# Designing an antibody against a PRC-barrel protein

The target is a PRC-barrel protein from Euryarchaeota, or possibly one domain of it.

Target sequence: MKNQITDLIGLKIYSENGMFIGEVDDIILDIDSKRIDALAVGKLNPEVMEIKSHKGVKIPYRLVKSISDVIVIRHIPHMFRNEGEL

The binder is an antibody Fv with a heavy chain (HC) and a light chain (LC).

Starting design: VH: EVQLVESGGGLVQPGGSLRLSCAASGFTFSNSYMNWVRQAPGKGLEWVGEIGNEFDGYTTHYAESVKGRFTISRDDSKNSLYLQMNSLKTEDTAVYYCARVLAGFNSDGNPYFTFDPWGQGTTVTVSS VL: DIVMTQTPLSLSVTPGQPASISCKSSQSIDPDLADMYFNWVLQKPGQSPQRLIYEVSNRASGVPDRFSGSGSGTDFTLKISRVEAEDVGVYYCMQPFEKSTFGQGTKLEIK

Folding the sequences together gives this model.
């Protein structure tokens, strides 16, 4: 993973039940622990939530189940197309 | 205005049946995860169950105390949530609330999940 | 199943004094998820429950700044810096994870 942090930028994120979440826009690091803290998602799939009311989201890295051509995250209960607030 | 209004409560004998309704307005009901919560007289809040939205496949979950006896359903064309209660017991006596799970992302971009709004409640009394 | 335990179950507070309520969960939500789902709910006398705090520390609309939430993982605290008469009611911690769970409630009264 050492030389693969930048390889995450632009990958599509899916939930394990197949819902497209969005694309990785940036990587958030915890410098103290030297670990990836979260994946920043700037372009969110509008089917996940009301896009006009949100400014960007963080997906905690501990939710990642696998990384290949895409990123798969664990199921987050209530996430699918639920109305959000900012 | 976002609102939930329960109805259909009443007096029922043990072993009987009752159907509660929850009418929703002021939000896109078909996108919502909906819950039933009850409160026995003088007691705390107890979750009864949940039904997911269309994208979740209308998946239901129930508290063990009601599983097999209660059925949650919804009609998105009518903005309505239902609780069918069968084989009622005296311990089912409670005020029944419906509540929406509101999901969002705060200003930092972190997801959060909460119950908002709650309905006003409808009273079910199960006694001889 | 997750059990949420509140301490104390009852508080009697002189107006203007602080109050503190603890909520501890028994297990099992991944610590990274727990904070997303952690809420405080207030039920005032004769009323339905209402949202008070979401995501551990965010006040719902209209909640005064004397209310504050803190904690993470399995240990959470609600504080009221100066209790007022309108704060009377029952406070519940809760989390709307797969099977939603409530604490037992903490009844706040004015002494």

The site consists mainly of target loops, notably E47 to I51 and R74 to E85, along with strand residues such as V57, K58 and P60 and the helical R62 and L63. All structures and outcomes here come from computation, not from experiment.

Numbering runs sequentially along each chain. Binder residues carry HC or LC, and residues without a prefix are the target's. Each variant is compared with the parent, the best design so far.

## The light chain edge and the heavy chain loops

What happens with L to F at LC position 33, where the CDR-L1 leucine rests against L63?

Prediction: The edit is predicted to diminish binding and is dropped. The complex cannot be modelled with confidence, so it is only a guess that the rigid ring is too bulky here.

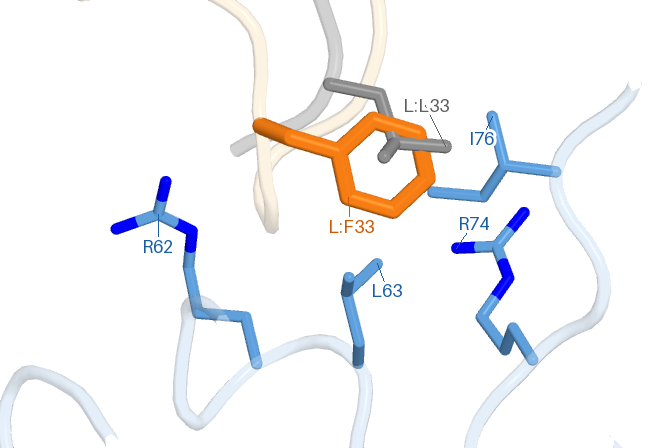
L to F at LC position 33, with the old side chain gray, the new one orange and target residues R62, L63, R74 and I76 blue. Dashes in these pictures mark polar contacts in a single prediction; the description keeps to bonds found in a majority of the models.

In CDR-H3, HC A103 touches N82 and shares a backbone hydrogen bond with E83. What does A to P at position 103 do?

Prediction: Predicted affinity barely moves, and the parent stays. Proline touches M49, N82, E83 and G84, while the backbone bond moves to E85. The wider contact brings no evident gain.

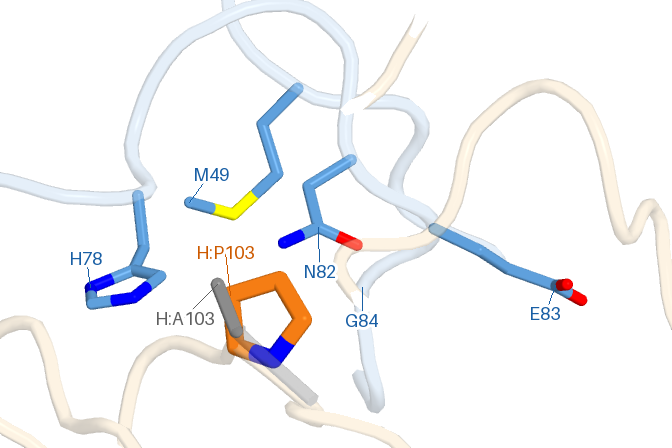
A to P at HC position 103, near M49, N82, E83 and G84.

What about N to Y at HC position 31, a CDR-H1 residue lying against R81?

Prediction: Predicted affinity is about the same, so asparagine remains. Tyrosine adds a hydrogen bond to R81, which may do little more than replace one with water.

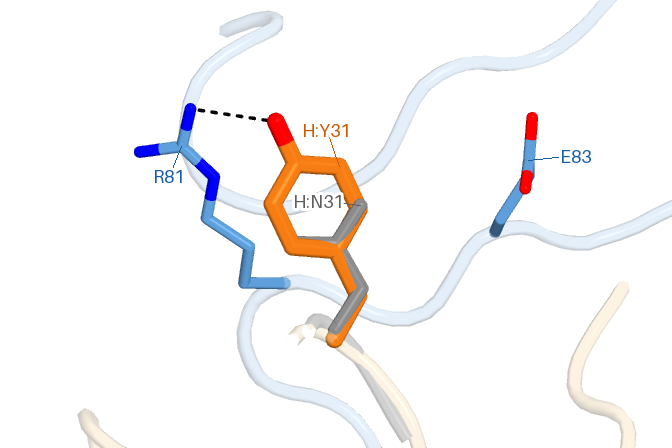
N to Y at HC position 31, beside R81 and E83.

HC F105 contacts M49 and V57, HC F113 contacts I76 and H78, and LC D30 forms a salt bridge with R74. What follows from F to M at HC position 105, F to T at HC position 113 and D to G at LC position 30?

Prediction: Together they leave predicted affinity roughly level, and none is kept. Methionine retains V57, threonine retains H78, and the glycine backbone hydrogen-bonds to R74. New salt bridges, HC D108 with K55 and LC D35 with R62, may offset the losses.

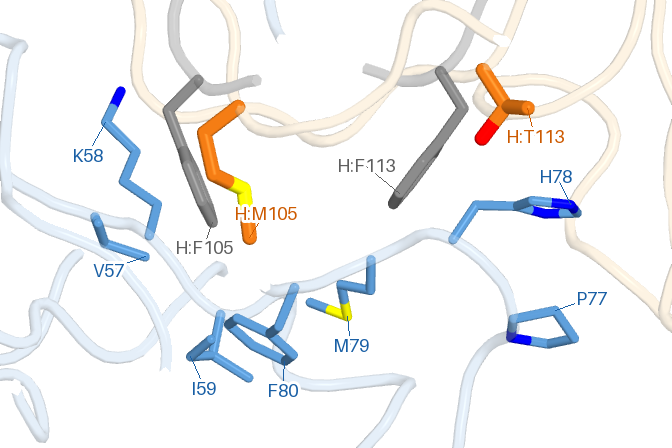
F to M at HC position 105 and F to T at HC position 113, with V57 and H78.

HC L102 lies against E85, and HC G104 grazes M49 and E85. How do L to K at position 102 and G to V at position 104 fare?

Prediction: There is no clear change in predicted affinity, and the parent stands. Lysine forms a salt bridge with E85, which valine only brushes. HC F105 gains contact with G84 and E85, while HC A103 loses N82. A charge pair so near the target's terminus may be too mobile to add much.

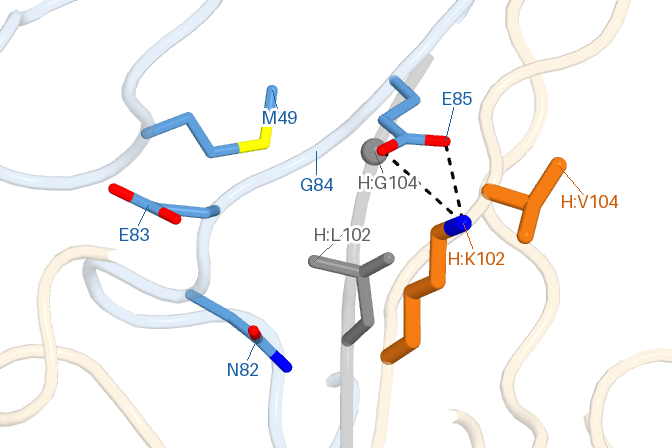
L to K at HC position 102 and G to V at HC position 104, near M49 and E85.

HC E50, in CDR-H2, touches and hydrogen-bonds to H78. What if E to D at HC position 50 comes with G to L at HC position 104, near M49 and E85, and L to D at LC position 33, against L63?

Prediction: Predicted affinity decreases sharply, and the edits are discarded. No reliable pose emerges. The shorter acid might fall short of H78, leucine might crowd the loop, or a charge might suit L63 poorly, but these effects cannot be separated.

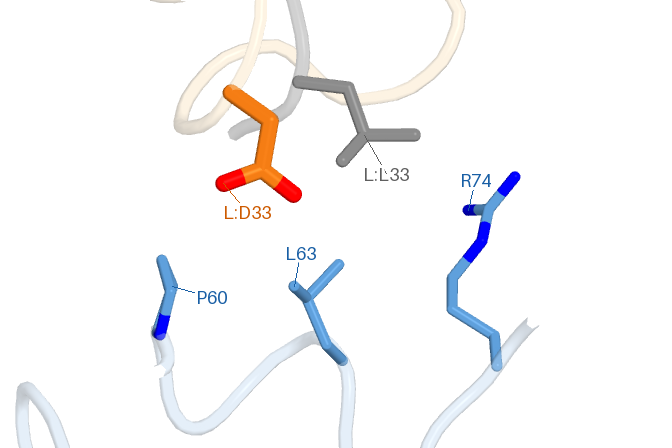
L to D at LC position 33, laid onto the parent's pose beside P60, L63 and R74.

What comes of L to V at HC position 102, which touches E85, together with L to I at LC position 33, which touches L63?

Prediction: Predicted affinity holds steady, and both leucines stay. Valine still meets E85, and isoleucine shifts to I76. Both positions seem to tolerate a similar aliphatic side chain.

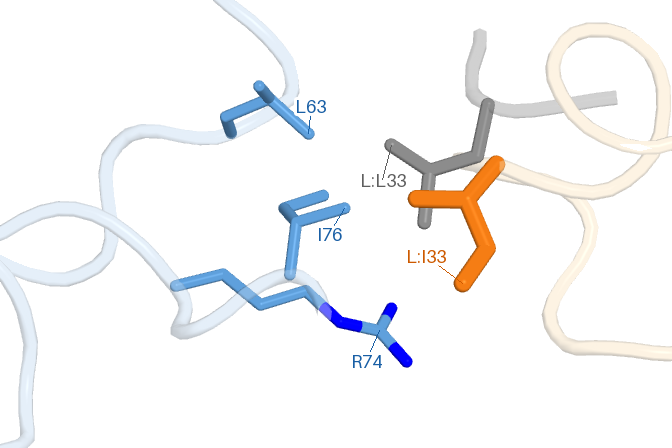
L to I at LC position 33, among L63, R74 and I76.

HC S32 skims N82, HC Y33 leans on H78, and HC A103 meets N82 and E83. What is the effect of S to R at position 32, Y to R at position 33 and A to P at position 103?

Prediction: Binding is predicted to be much the same, and the parent is retained. The pose shifts: HC R32 engages N82 and E85, HC R33 stays on H78, and proline touches H78, M79 and N82. Losing the LC R51 salt bridge to E85 and the HC N53 hydrogen bond to R81 may cancel any benefit.

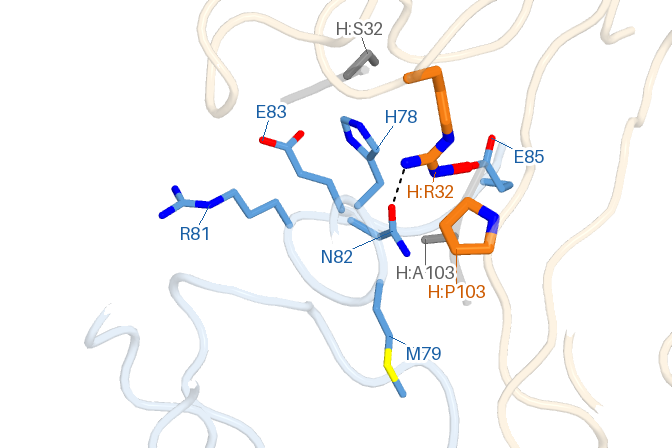
A to P at HC position 103 and S to R at HC position 32, with M79, N82 and E85.

## CDR-H3 and the target's strands

HC A103 meets N82 and E83, while HC F105 sits on M49 and V57. What happens with A to F at position 103 and F to L at position 105?

Prediction: The pair is predicted to boost binding, and this variant becomes the parent. HC F103 reaches M49, I51, M79 and N82, with a backbone hydrogen bond to G84. HC L105 contacts I51 and V57, and the HC S107 backbone bonds to K55. The new ring probably buries hydrophobic surface beyond alanine's reach, though this variant cannot divide the credit.

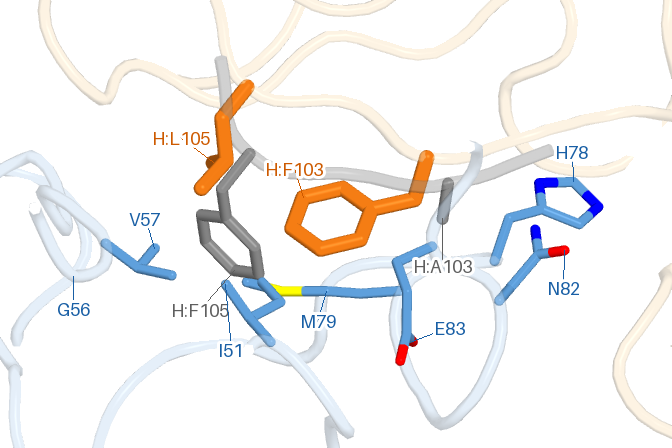
A to F at HC position 103 and F to L at HC position 105, with I51, V57, M79 and N82.

HC N110 makes only glancing contact with K58. What does N to Y at position 110 do?

Prediction: Predicted affinity increases, and the edit is carried forward. Tyrosine lies across A38, K58 and P60 and hydrogen-bonds to D37. Its ring likely suits the nonpolar surface formed by alanine, proline and the lysine's carbon chain.

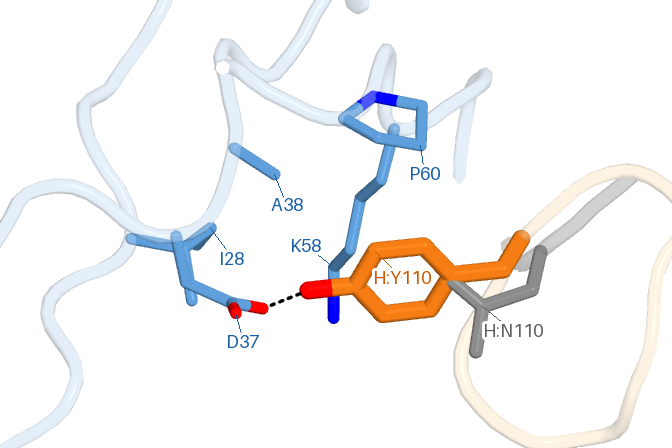
N to Y at HC position 110, with D37, A38, K58 and P60.

HC N53 hydrogen-bonds to the F80 backbone, the HC D108 backbone bonds to K58, and HC Y110 bonds to D37 while covering A38, K58 and P60. What about N to I at position 53, D to I at position 108 and Y to F at position 110?

Prediction: The combination is predicted to boost binding, and all three edits enter the parent. HC I53 rests on F80, HC I108 keeps the backbone bond, and HC F110 keeps the ring contacts without the bond to D37. HC F103 trades I51 for F80, and the LC F97 backbone bonds to H78. Added nonpolar burial plausibly outweighs the lost hydrogen bonds, but no edit is isolated.

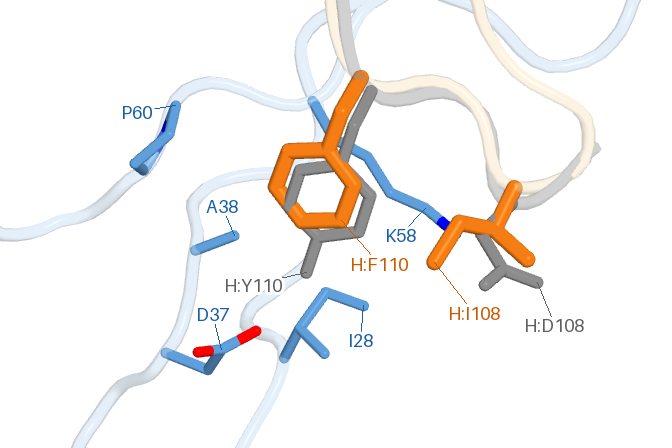
Y to F at HC position 110 and D to I at HC position 108, near D37, A38, K58 and P60.

## Around the target's H78 and M79

What follows from E to H at HC position 50, where glutamate touches and hydrogen-bonds to H78?

Prediction: Predicted affinity decreases greatly, so glutamate stays. Histidine finds no stable contact, and the losses spread: LC Y37 no longer rests on P77, and the backbone bonds from LC F97 to H78 and HC F103 to G84 disappear. This suggests that the carboxylate anchors H78 and positions the surrounding loop.

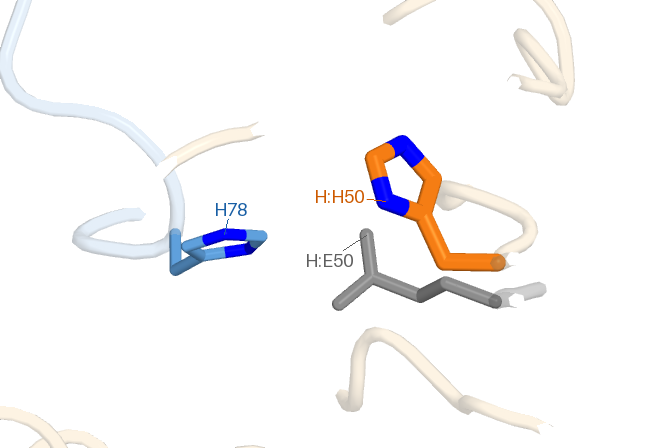
E to H at HC position 50, beside H78.

HC Y33 touches H78, LC L33 touches L63, and HC F103 spans M49 and M79 through N82, with backbone bonds to E83 and G84. How do Y to F at HC position 33, F to A at HC position 103 and L to P at LC position 33 fare?

Prediction: They are predicted to diminish binding severely and are set aside. Without a trustworthy pose, the cause is uncertain. The missing hydroxyl, the missing ring and a proline constraining CDR-L1 could each contribute.

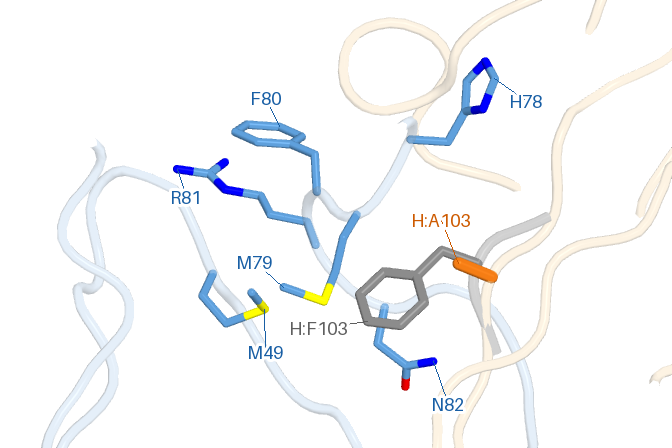
F to A at HC position 103, laid onto the parent's pose near M49, M79 and F80.

HC F27 brushes E83, HC F103 covers M49 and M79 through N82, and LC D32 forms salt bridges with R62 and R74. What comes of F to V at HC position 27, F to L at HC position 103 and D to E at LC position 32?

Prediction: Predicted affinity decreases, leaving the parent in place. Valine has no lasting contact, and leucine holds only M49 and M79. LC E32 pairs with K65 and R74, meeting R62 through a backbone hydrogen bond. Leucine's smaller footprint is one plausible cause.

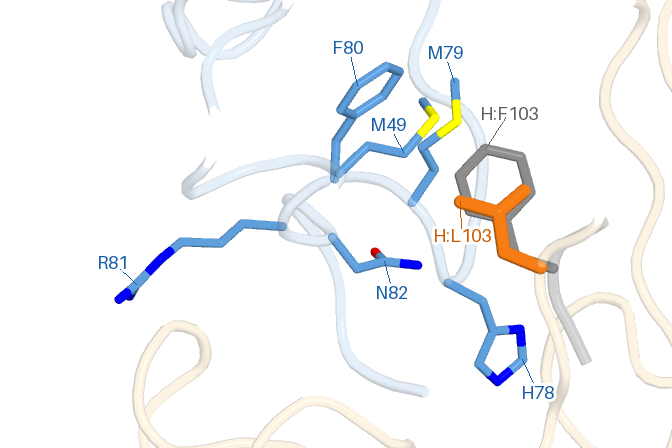
F to L at HC position 103, with M49, M79, F80 and N82.

What does F to A at HC position 103 do alone, where the ring meets M49 and M79 through N82?

Prediction: This edit is predicted to diminish binding and is not adopted. Alanine touches only N82. Since nothing else is edited, the ring itself appears to matter, probably by bridging the two target loops.

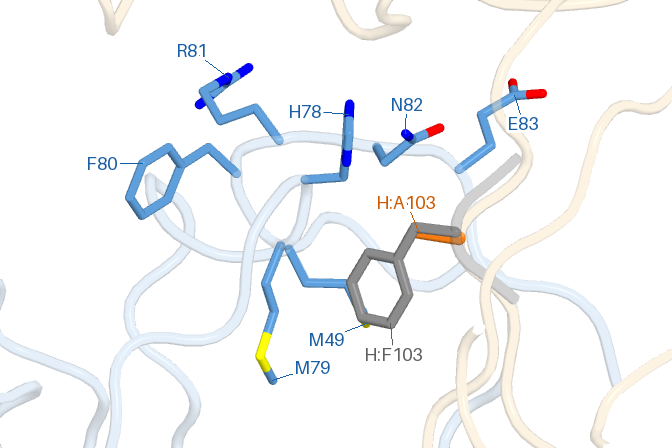
F to A at HC position 103, among M49, M79, F80 and N82.

HC F103 bridges those loops, HC F110 covers A38, K58 and P60, and LC F97 in CDR-L3 meets P77 and H78. What happens with F to L at HC position 103, F to N at HC position 110 and F to E at LC position 97?

Prediction: Predicted affinity decreases steeply, and all three phenylalanines stay. Leucine contacts M49, M79 and N82 and bonds to the E85 backbone, asparagine hardly reaches K58, and glutamate preserves the P77 and H78 contacts. Removing both CDR-H3 rings likely compounds the cost, though the new charge may contribute.

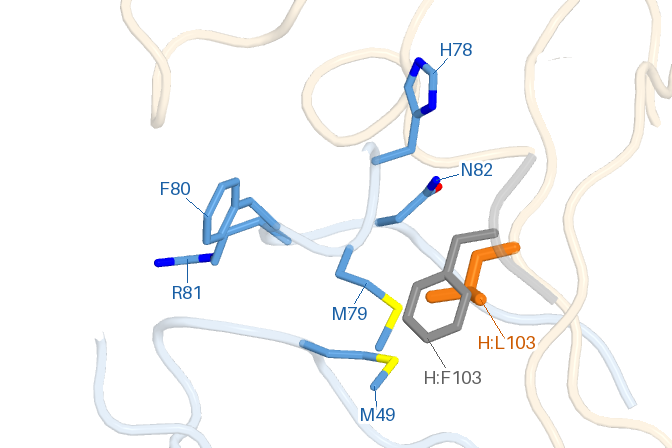
F to L at HC position 103, near M49, H78, M79 and N82.

HC F103 lies on M49 and M79 through N82, HC G104 grazes N82 and G84, and the HC I108 backbone bonds to K58. What about F to Q at position 103, G to L at position 104 and I to L at position 108?

Prediction: The set is predicted to diminish binding, so the parent remains. Glutamine touches just M49 and M79, HC L104 reaches L86, and HC L108 keeps the backbone bond. A polar amide probably suits the methionines less than a ring does, although losing glycine's flexibility could also matter.

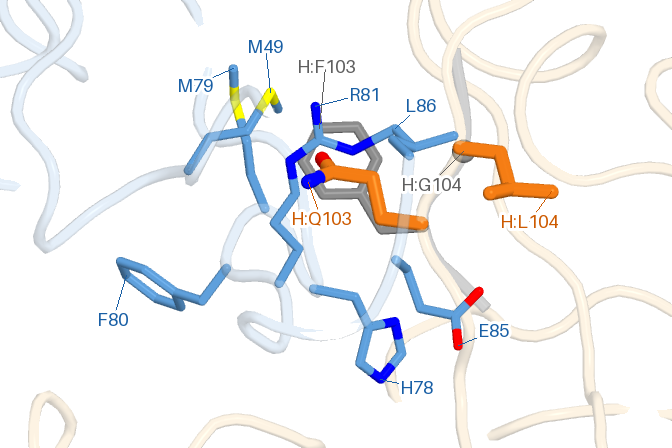
F to Q at HC position 103 and G to L at HC position 104, with M49, M79 and L86.

## The whole interface

The best design carries five HC edits: N to I at position 53, A to F at position 103, F to L at position 105, D to I at position 108 and N to F at position 110. Its predicted affinity increases greatly over the start, and its interface is modelled with confidence.

Final design: VH: EVQLVESGGGLVQPGGSLRLSCAASGFTFSNSYMNWVRQAPGKGLEWVGEIGIEFDGYTTHYAESVKGRFTISRDDSKNSLYLQMNSLKTEDTAVYYCARVLFGLNSIGFPYFTFDPWGQGTTVTVSS VL: DIVMTQTPLSLSVTPGQPASISCKSSQSIDPDLADMYFNWVLQKPGQSPQRLIYEVSNRASGVPDRFSGSGSGTDFTLKISRVEAEDVGVYYCMQPFEKSTFGQGTKLEIK

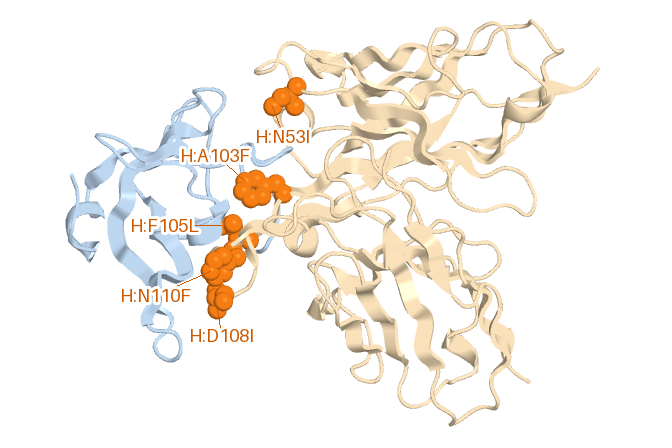
The final complex, with the target pale blue, the binder pale orange and side chains that differ from the start as orange spheres.

The predictions favor two aromatic rings in CDR-H3: phenylalanine at HC position 103, against M49 and M79 through N82, and phenylalanine or tyrosine at HC position 110, over A38, K58 and P60. They also favor glutamate at HC position 50, hydrogen-bonded to H78. A single-edit variant supports each of these three positions.

Aliphatic residues at HC positions 53 and 105 suit F80 and the I51 and V57 patch respectively, though they, like HC I108, are supported only in combination. The favored light chain keeps an aliphatic residue at position 33 and has acids facing R62 and R74, although LC D30 appears replaceable.

The predictions argue against replacing HC E50, giving up either ring, or placing phenylalanine at LC position 33, where aspartate and proline are also suspect. Extra polar contacts to R81 or E85 bring no evident gain in predicted affinity.